Client: This site on bacterial carbon-phosphorus lyase subunit PhnI mixes greasy side chains, charged groups and exposed backbone. How can a binder cover the first while satisfying the rest?

The target is: MYVPVKGGEVAITRSLEALARARRGDPDVPELTVAQIREQMRGAVDRVMTEGALYDRDLAALALKQAQGDLSEATFLLRAHRATLRRMGHCEPIEFTDICLDRHISATTKELAGGQILGATYDYTHRLLDFSLMGARPCAGSSVVDEELLVERGFDQEPAVLRPHTSSYHDLLVPPDCEPSGNRDHEPVDITRVPIRPPYGPSETLGHLVRGEEGFLTGIAYTRLRTAGASHPYVEELSAGQVEILVELEDLGLTVSIGNIDITICRMVAPALDGKQSHLSPGFGVAFGTNERKAVAMATVDQALKAGLDPELVLSHSDGVEAAGYVSHLKLPHYSDFQSDLELIRRARSTHE

My starting minibinder is: GGQHDLYGPEMMKRYVRQIKKVVKRLKRELRDVKNGKSKRKFSKKEKREEIRELRRKIRKLKQLIRELLADYDDDDDEELQELKKDV

Co-folded model of the target and the binder:
Amino acid sequence: MYVPVKGGEVAITRSLEALARARRGDPDVPELTVAQIREQMRGAVDRVMTEGALYDRDLAALALKQAQGDLSEATFLLRAHRATLRRMGHCEPIEFTDICLDRHISATTKELAGGQILGATYDYTHRLLDFSLMGARPCAGSSVVDEELLVERGFDQEPAVLRPHTSSYHDLLVPPDCEPSGNRDHEPVDITRVPIRPPYGPSETLGHLVRGEEGFLTGIAYTRLRTAGASHPYVEELSAGQVEILVELEDLGLTVSIGNIDITICRMVAPALDGKQSHLSPGFGVAFGTNERKAVAMATVDQALKAGLDPELVLSHSDGVEAAGYVSHLKLPHYSDFQSDLELIRRARSTHE
Amino acid sequence: GGQHDLYGPEMMKRYVRQIKKVVKRLKRELRDVKNGKSKRKFSKKEKREEIRELRRKIRKLKQLIRELLADYDDDDDEELQELKKDV
Repeated sequence: MYVPVKGGEVAITRSLEALARARRGDPDVPELTVAQIREQMRGAVDRVMTEGALYDRDLAALALKQAQGDLSEATFLLRAHRATLRRMGHCEPIEFTDICLDRHISATTKELAGGQILGATYDYTHRLLDFSLMGARPCAGSSVVDEELLVERGFDQEPAVLRPHTSSYHDLLVPPDCEPSGNRDHEPVDITRVPIRPPYGPSETLGHLVRGEEGFLTGIAYTRLRTAGASHPYVEELSAGQVEILVELEDLGLTVSIGNIDITICRMVAPALDGKQSHLSPGFGVAFGTNERKAVAMATVDQALKAGLDPELVLSHSDGVEAAGYVSHLKLPHYSDFQSDLELIRRARSTHE
Repeated sequence: GGQHDLYGPEMMKRYVRQIKKVVKRLKRELRDVKNGKSKRKFSKKEKREEIRELRRKIRKLKQLIRELLADYDDDDDEELQELKKDV
């Protein structure tokens, strides 16, 4: 029987040492560097930055290294570090037209030359293991794509900045007598520091969804799609690329650029038929970097919430770090409950039989 | 759209670097106004006021740099130590 009072500090120290050995693995294998994770595991880095609400590729890569690739633990680590930092300010809002595009999928530009920019995507892959990736390759490696093939197919084209004809249908994206989206009169609520409560404002909803666990949101989006019928949502706009971050110093009359970040933005739409109030009901998703699965799932769920999905079901349970922490308490010793439950089951079987 | 909060050492370093560039520009502009080499023509009163305003902006930007750097202390971070110079 374990006695929890004696040797607790020694046991914890030995556990931490065992974890460090497990994380390092075979010492004859070169240690994985932060730079390798940052540059070669960008999908995981982008997700950790998004759900951790901190754009810092080195810190997200460090969190992934420390967590052995566990996304929930890496996100926890990044959020914990973020909580030790002060906010330096606010940047100016980002609009779809501000993005220097690497990838663009739009229902509004199908007929325009260059209206779709495929970019780097898994959408056209065969989804088969590529065993040529089994070995390490030199810098002049055999995985280099043929430059002539890329030019012939147009993959070497510069990204275009597209300006959709949004003014021709923007009135349809808002009900005619609905108040404008956004809450200009109030500073956004920082959900990392205040307990969430219904009803949710627009910024609170987006904040919860961006922090929400991608797999959970994808599952909710899937159930929405399978039950939507004639109101089936679809991507109106998906844009991935770089956006310039600007900070305004109003008392000095200055605006300072702090360079670019990578983002993905998605707008989902579905018809909302309601007589004279009929409109296209939008949902919005955003993610740092190239994590479009997150952005699409987020936009789908946001649209579903506007169409009547219960916000308590989604927003109260979407945080994967909180959920993992909550489930983890099940590892506490429940010895008394276990014995009591065994007796209950024995009695129930005797009565039933 | 929406506002984004700025956090973290990567964004802090970018911000400090850009503010330092602005301070350098304002110091050149201040020197040019003092020496009568500005492209803009100034009356005597306008010159004094422009010098005062440039000095105020430089002072406030330097204070902002100090505030941004205040929460970061890593002696092994060479980039951070370079940013802390001449503040």

Consultant: Every structure and binding effect we discuss is a computed prediction, not a measurement. The binder's N-terminal loop runs along target residues 85–94, while its two helices cover a hydrophobic patch including target V247, L252, V256 and I258.

Client: What happens with L6E/Y7D/P9L?

Consultant: That candidate is a much poorer predicted binder. In the parent sequence, L6 touches target M88 and I258, Y7 lies against target R82 and L85, and P9 meets target L59. No reliable pose emerges afterward. Two new carboxylates may be costly to bury, but their effects aren't separated from P9L.

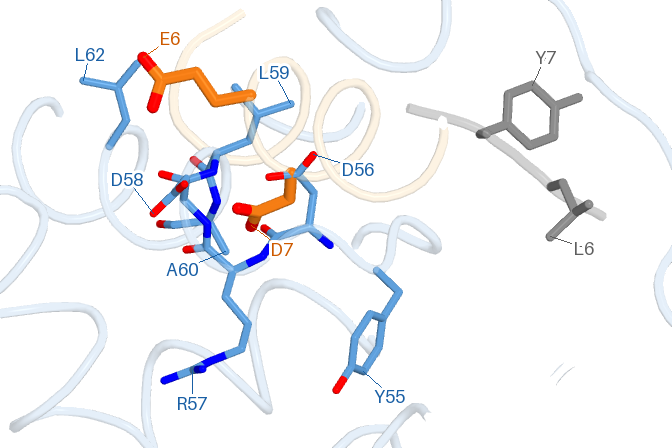
L6E and Y7D are laid onto the parent's pose near target Y55, D56 and R57, with old side chains gray, new ones orange and target residues blue. Throughout, dashed lines are the polar contacts of just the one model drawn; some don't hold up in repeat predictions, and the text doesn't count them.

Client: And G8L, just before the first helix?

Consultant: It makes a far poorer predicted binder. Glycine only grazes target L54, D56, L85 and M88, and leucine finds no stable contact. The pose shifts and binder H4 loses target C91, suggesting that this turn needs glycine's small size or flexibility.

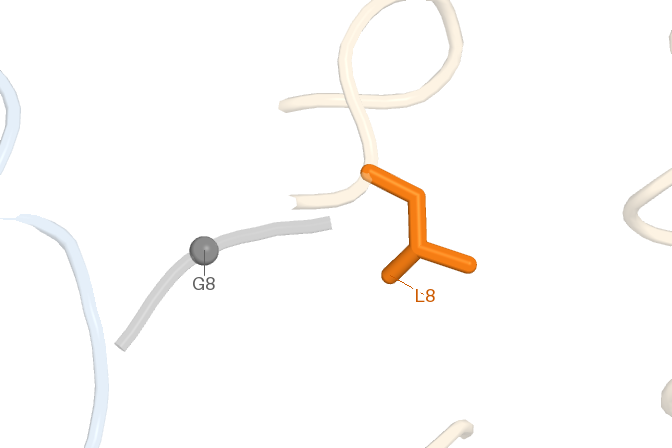
G8L is shown with the old binder laid onto the new pose.

Client: What about H4F in the loop?

Consultant: This is a better predicted binder and becomes the parent sequence. Histidine contacts target C91. Phenylalanine keeps that backbone hydrogen bond and reaches target Y55, I94, T192, I245, I261 and F288. A nonpolar ring apparently suits this largely hydrophobic pocket, and binder G1 and Q3 gain backbone bonds to target V189.

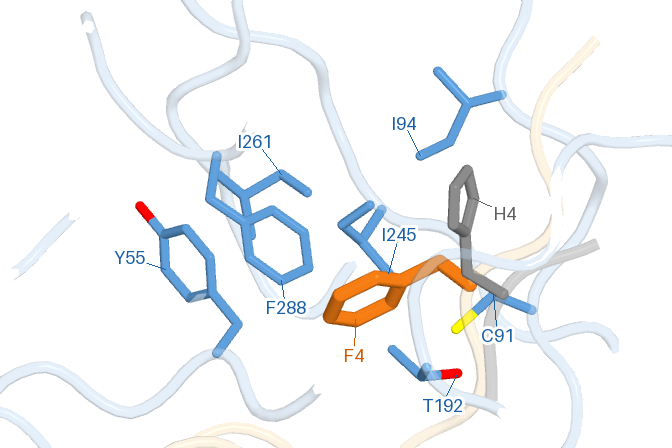
H4F is shown among target Y55, C91, I94, I245, I261 and F288.

Client: How does L68I fare in the second helix?

Consultant: Predicted binding is about the same, so leucine stays. Either isomer rests against target M88, which seems indifferent to the branching.

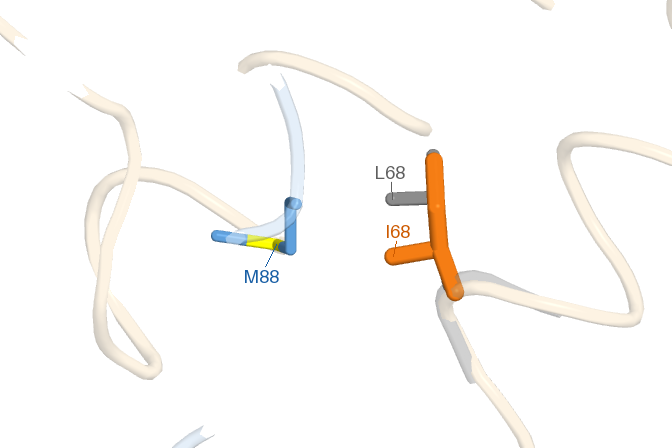
L68I is shown beside target M88.

Client: And M11L/L64Y/D71Y?

Consultant: The result is a poorer predicted binder. Binder L11 keeps target Y55 and adds I258, while binder Y64 still meets target L249. Tyrosine at 71 trades a salt bridge with target R86 for packing, and binder G1 loses its bond to target V189. These polar losses may outweigh the added packing, though no substitution is isolated.

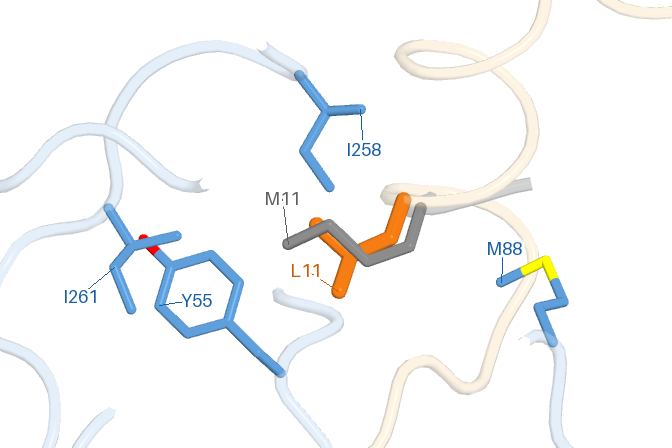
M11L is shown with target Y55, M88, I258 and I261.

Client: What does Y7F/E10G/V22A do?

Consultant: It gives a much poorer predicted binder. Binder F7 keeps tyrosine's packing partners, and position 22 loses only a glancing contact. Glycine at 10 gives up hydrogen bonds to target D56 and R57 and may loosen the first helix, making it a plausible but unproven cause.

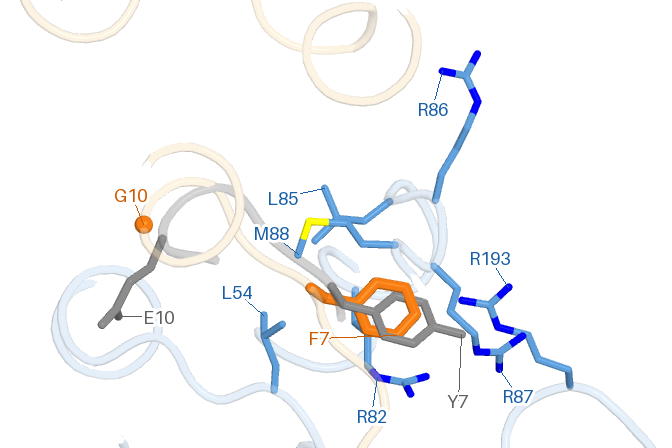
Y7F and E10G are shown with target L54, R82, L85, R86 and R87.

Client: How about L6A/Y7V/L61F?

Consultant: This candidate is a far poorer predicted binder. The pose shifts: binder residue 6 loses its backbone bonds to target M88 and G89 and moves to R82, while binder V7 ends up on target M88. Binder F61 exchanges target L254 for L249. The smaller loop side chains probably fail to hold the loop in register.

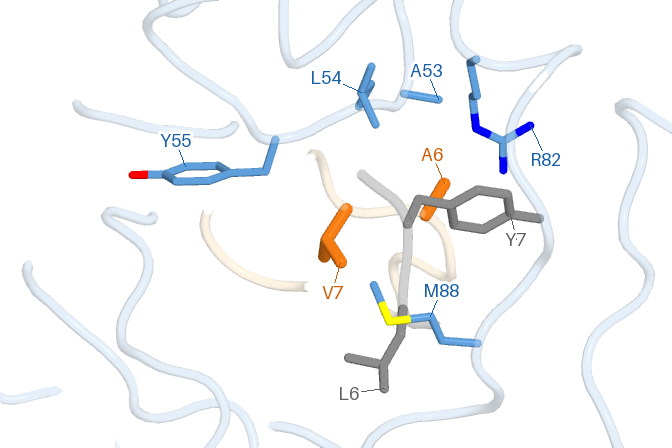
L6A and Y7V appear near target Y55, R82 and M88, with the old binder laid onto the new pose.

Client: And L6Y alone?

Consultant: A much poorer predicted binder results. Leucine fits among target M88, C91, V247 and I258. Tyrosine instead lies against target R82 and L85 and hydrogen-bonds to R193, in a shifted pose lacking several of the loop's backbone bonds. The original niche seems to prefer a flexible nonpolar chain of leucine's size.

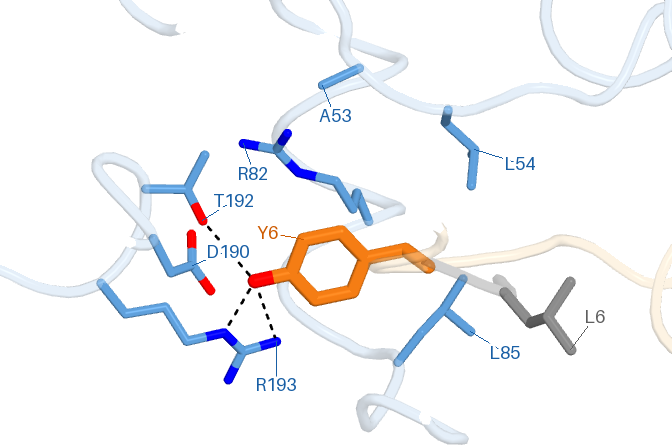
L6Y appears near target R82, L85 and R193, with the old binder laid onto the new pose.

Client: What comes of F4L/L6M/R25W?

Consultant: It is a poorer predicted binder. Binder M6 reproduces leucine's contacts, and W25 has no lasting contact where arginine had little. Binder L4 retains target I245 and F288 but misses I94, T192 and I261, so an underfilled pocket is the likeliest explanation.

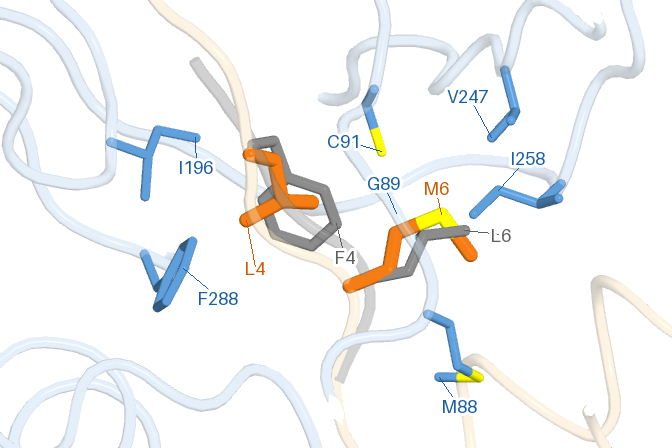
F4L and L6M are shown with target M88, C91, V247, I258 and F288.

Client: What about V22A by itself?

Consultant: Predicted binding is essentially unchanged, and valine stays. Its faint touch on target L254 appears dispensable, which points to Y7F, E10G or both in the earlier combination.

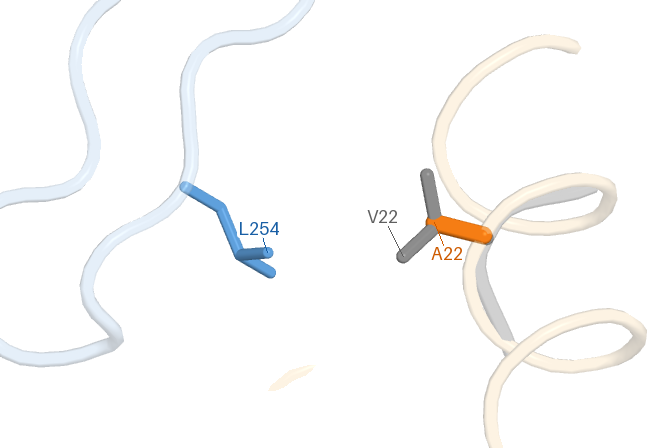
V22A is shown near target L254.

Client: And Y7R/P9G/E10K?

Consultant: Together they make a far poorer predicted binder. Binder R7 and K10 form salt bridges with target D190 and D58, respectively, but R7 also sits near the positive target R82 and R193. Binder G9 loses proline's packing, and K10 loses glutamate's hydrogen bonds. Repulsion and a looser helix start could both contribute.

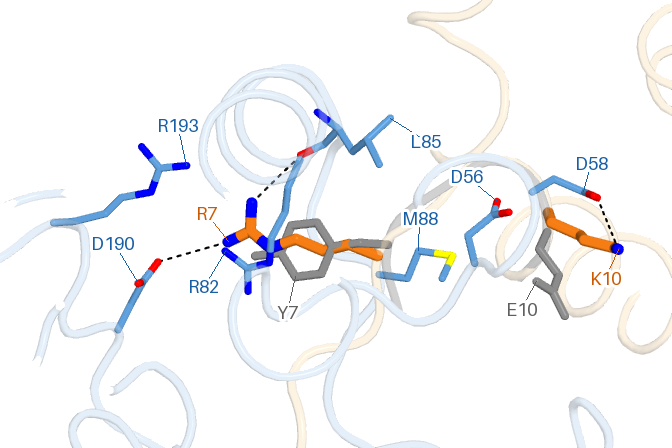
Y7R and E10K are shown with target D56, D58, R82, D190 and R193.

Client: How does P9H compare?

Consultant: It is a poorer predicted binder than the parent sequence. Histidine keeps target L59 and adds hydrogen bonds to target D56 and H81, yet binder F4 loses target I94 and T192. Proline's rigidity may help position the preceding loop.

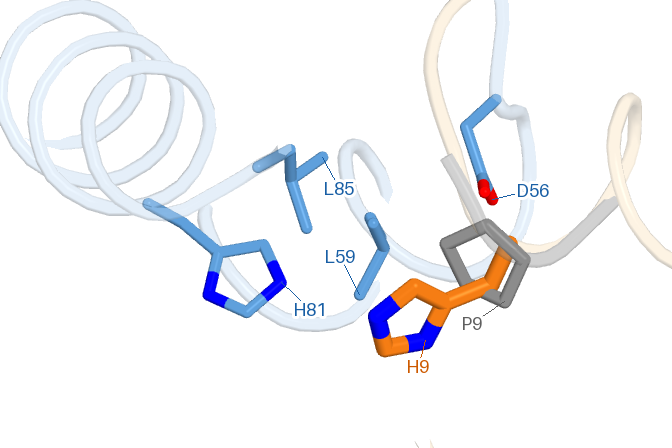
P9H is shown with target D56, L59, H81 and L85.

Client: What happens with G2N/Q3S/Q18G?

Consultant: That yields a better predicted binder, and all three enter the parent sequence. Binder N2 keeps its backbone bond to target I94 and adds packing against F96 and F284. Binder S3 gives up target P188 and R193 but gains hydrogen bonds to target H90 and the backbone of I191. Binder G18 largely releases target V256, which binder I19 now touches. A closer-fitting loop may explain the gain, but no single substitution can take credit.

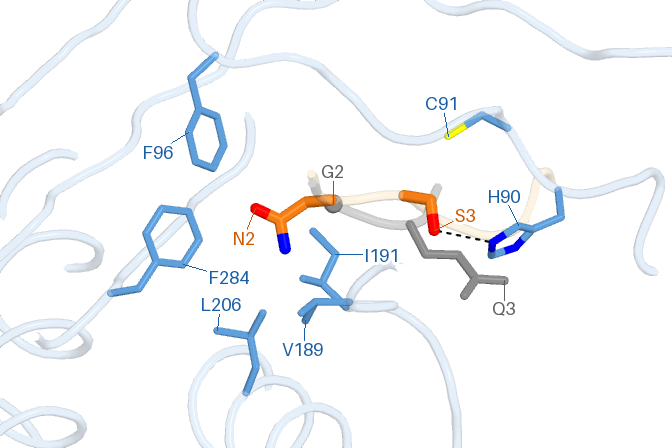
G2N and Q3S are shown with target H90, F96, V189, I191 and F284.

Client: And D5K/L6K/L64I?

Consultant: This one is a poorer predicted binder. Binder D5 pairs with target R87 and R193, and binder L6 grips target M88 and G89, whereas neither lysine holds a contact. The pose shifts, and binder I64 scarcely reaches target L249. Positive charge probably suits neither the arginines nor the greasy niche.

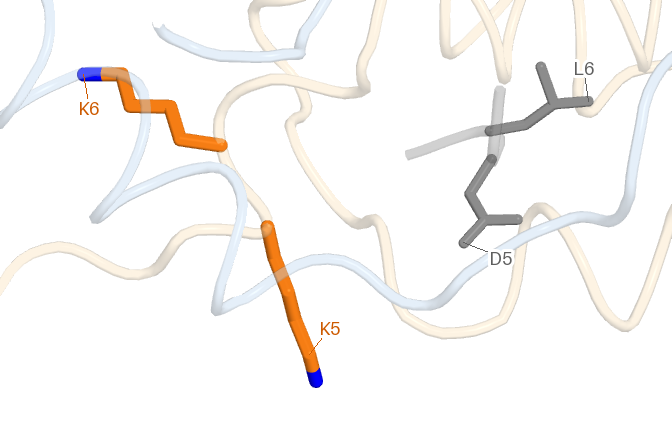
D5K and L6K are shown with the old binder laid onto the new pose.

Client: What does Y15F do in the first helix?

Consultant: It leaves predicted binding about level and isn't kept. Both rings cover target M88, V247, V256 and I258, so the hydroxyl seems unnecessary.

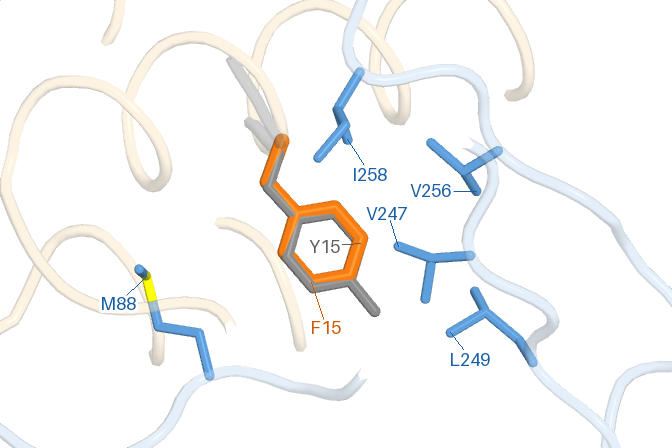
Y15F is shown against target M88, V247, V256 and I258.

Client: How about E10M?

Consultant: The candidate is a comparable predicted binder, and glutamate stays. Methionine loses the salt bridge to target R57 but preserves packing on target Y55 and D56 and the backbone hydrogen bond to D56. Those may matter more than the negative charge.

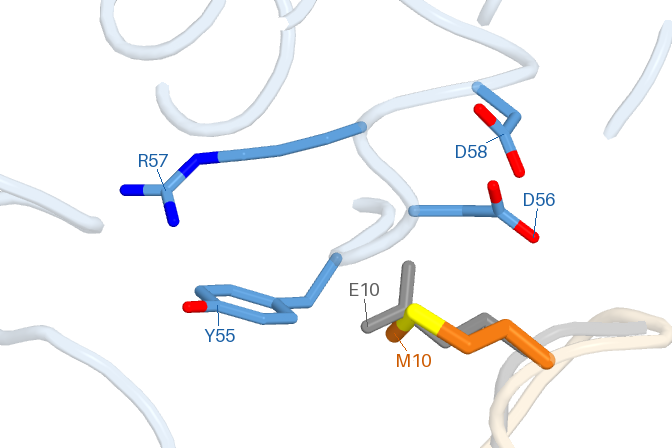
E10M is shown with target Y55, D56, R57 and D58.

Client: And N2I/D5P/P9S?

Consultant: It is neither a better nor a poorer predicted binder, so the parent sequence stands. Binder I2 adds packing against target I94 and V286. Binder P5 loses aspartate's salt bridges while still touching target R87, and binder S9 loses proline's packing. Gains and losses may cancel.

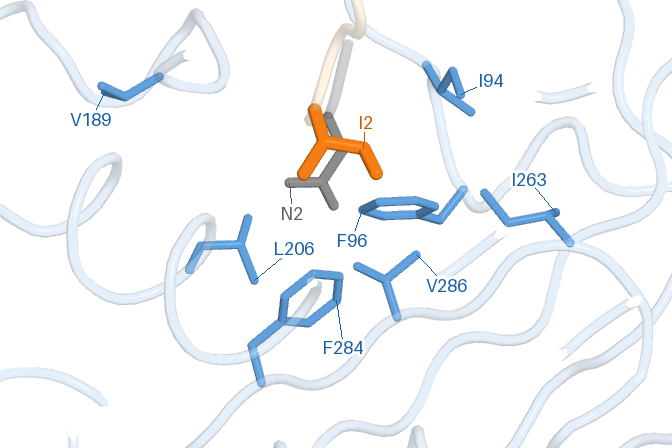
N2I is shown with target I94, F96, F284 and V286.

Client: Which design comes out best overall?

Consultant: The one carrying G2N/Q3S/H4F/Q18G, a far better predicted binder than the start: GNSFDLYGPEMMKRYVRGIKKVVKRLKRELRDVKNGKSKRKFSKKEKREEIRELRRKIRKLKQLIRELLADYDDDDDEELQELKKDV

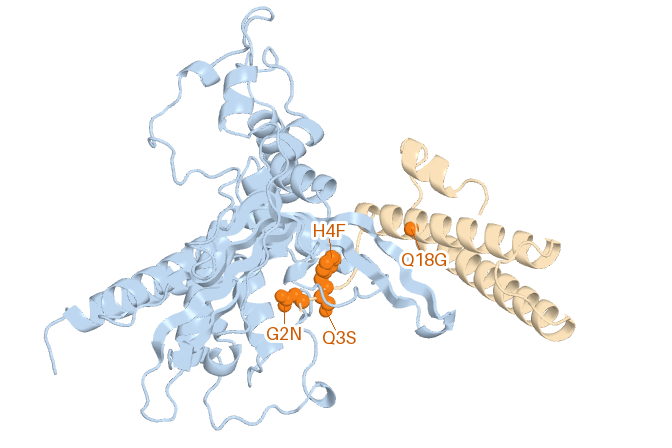
The final complex shows the target in pale blue and the binder in pale orange, with side chains that differ from the start as orange spheres.

Client: So what does this target want?

Consultant: The predictions favor a binder loop hydrogen-bonded along the target's backbone and held by nonpolar anchors. They favor phenylalanine at binder position 4, in the pocket by target I245 and F288, and leucine at 6, against target M88. The best model also has N2 and S3 fitting the loop closely, an aromatic ring at 7, glycine at 8 and proline at 9. Binder D5 complements the target's arginines, though it may be replaceable.

On the binder's helices, glutamate or methionine serves at 10, tyrosine or phenylalanine at 15, and leucine or isoleucine at 68. The predictions disfavor tyrosine at 6, leucine at 8, histidine at 9, and combinations that shrink or charge positions 6 and 7. New hydrogen bonds or salt bridges are not expected to help if the loop loses its hold.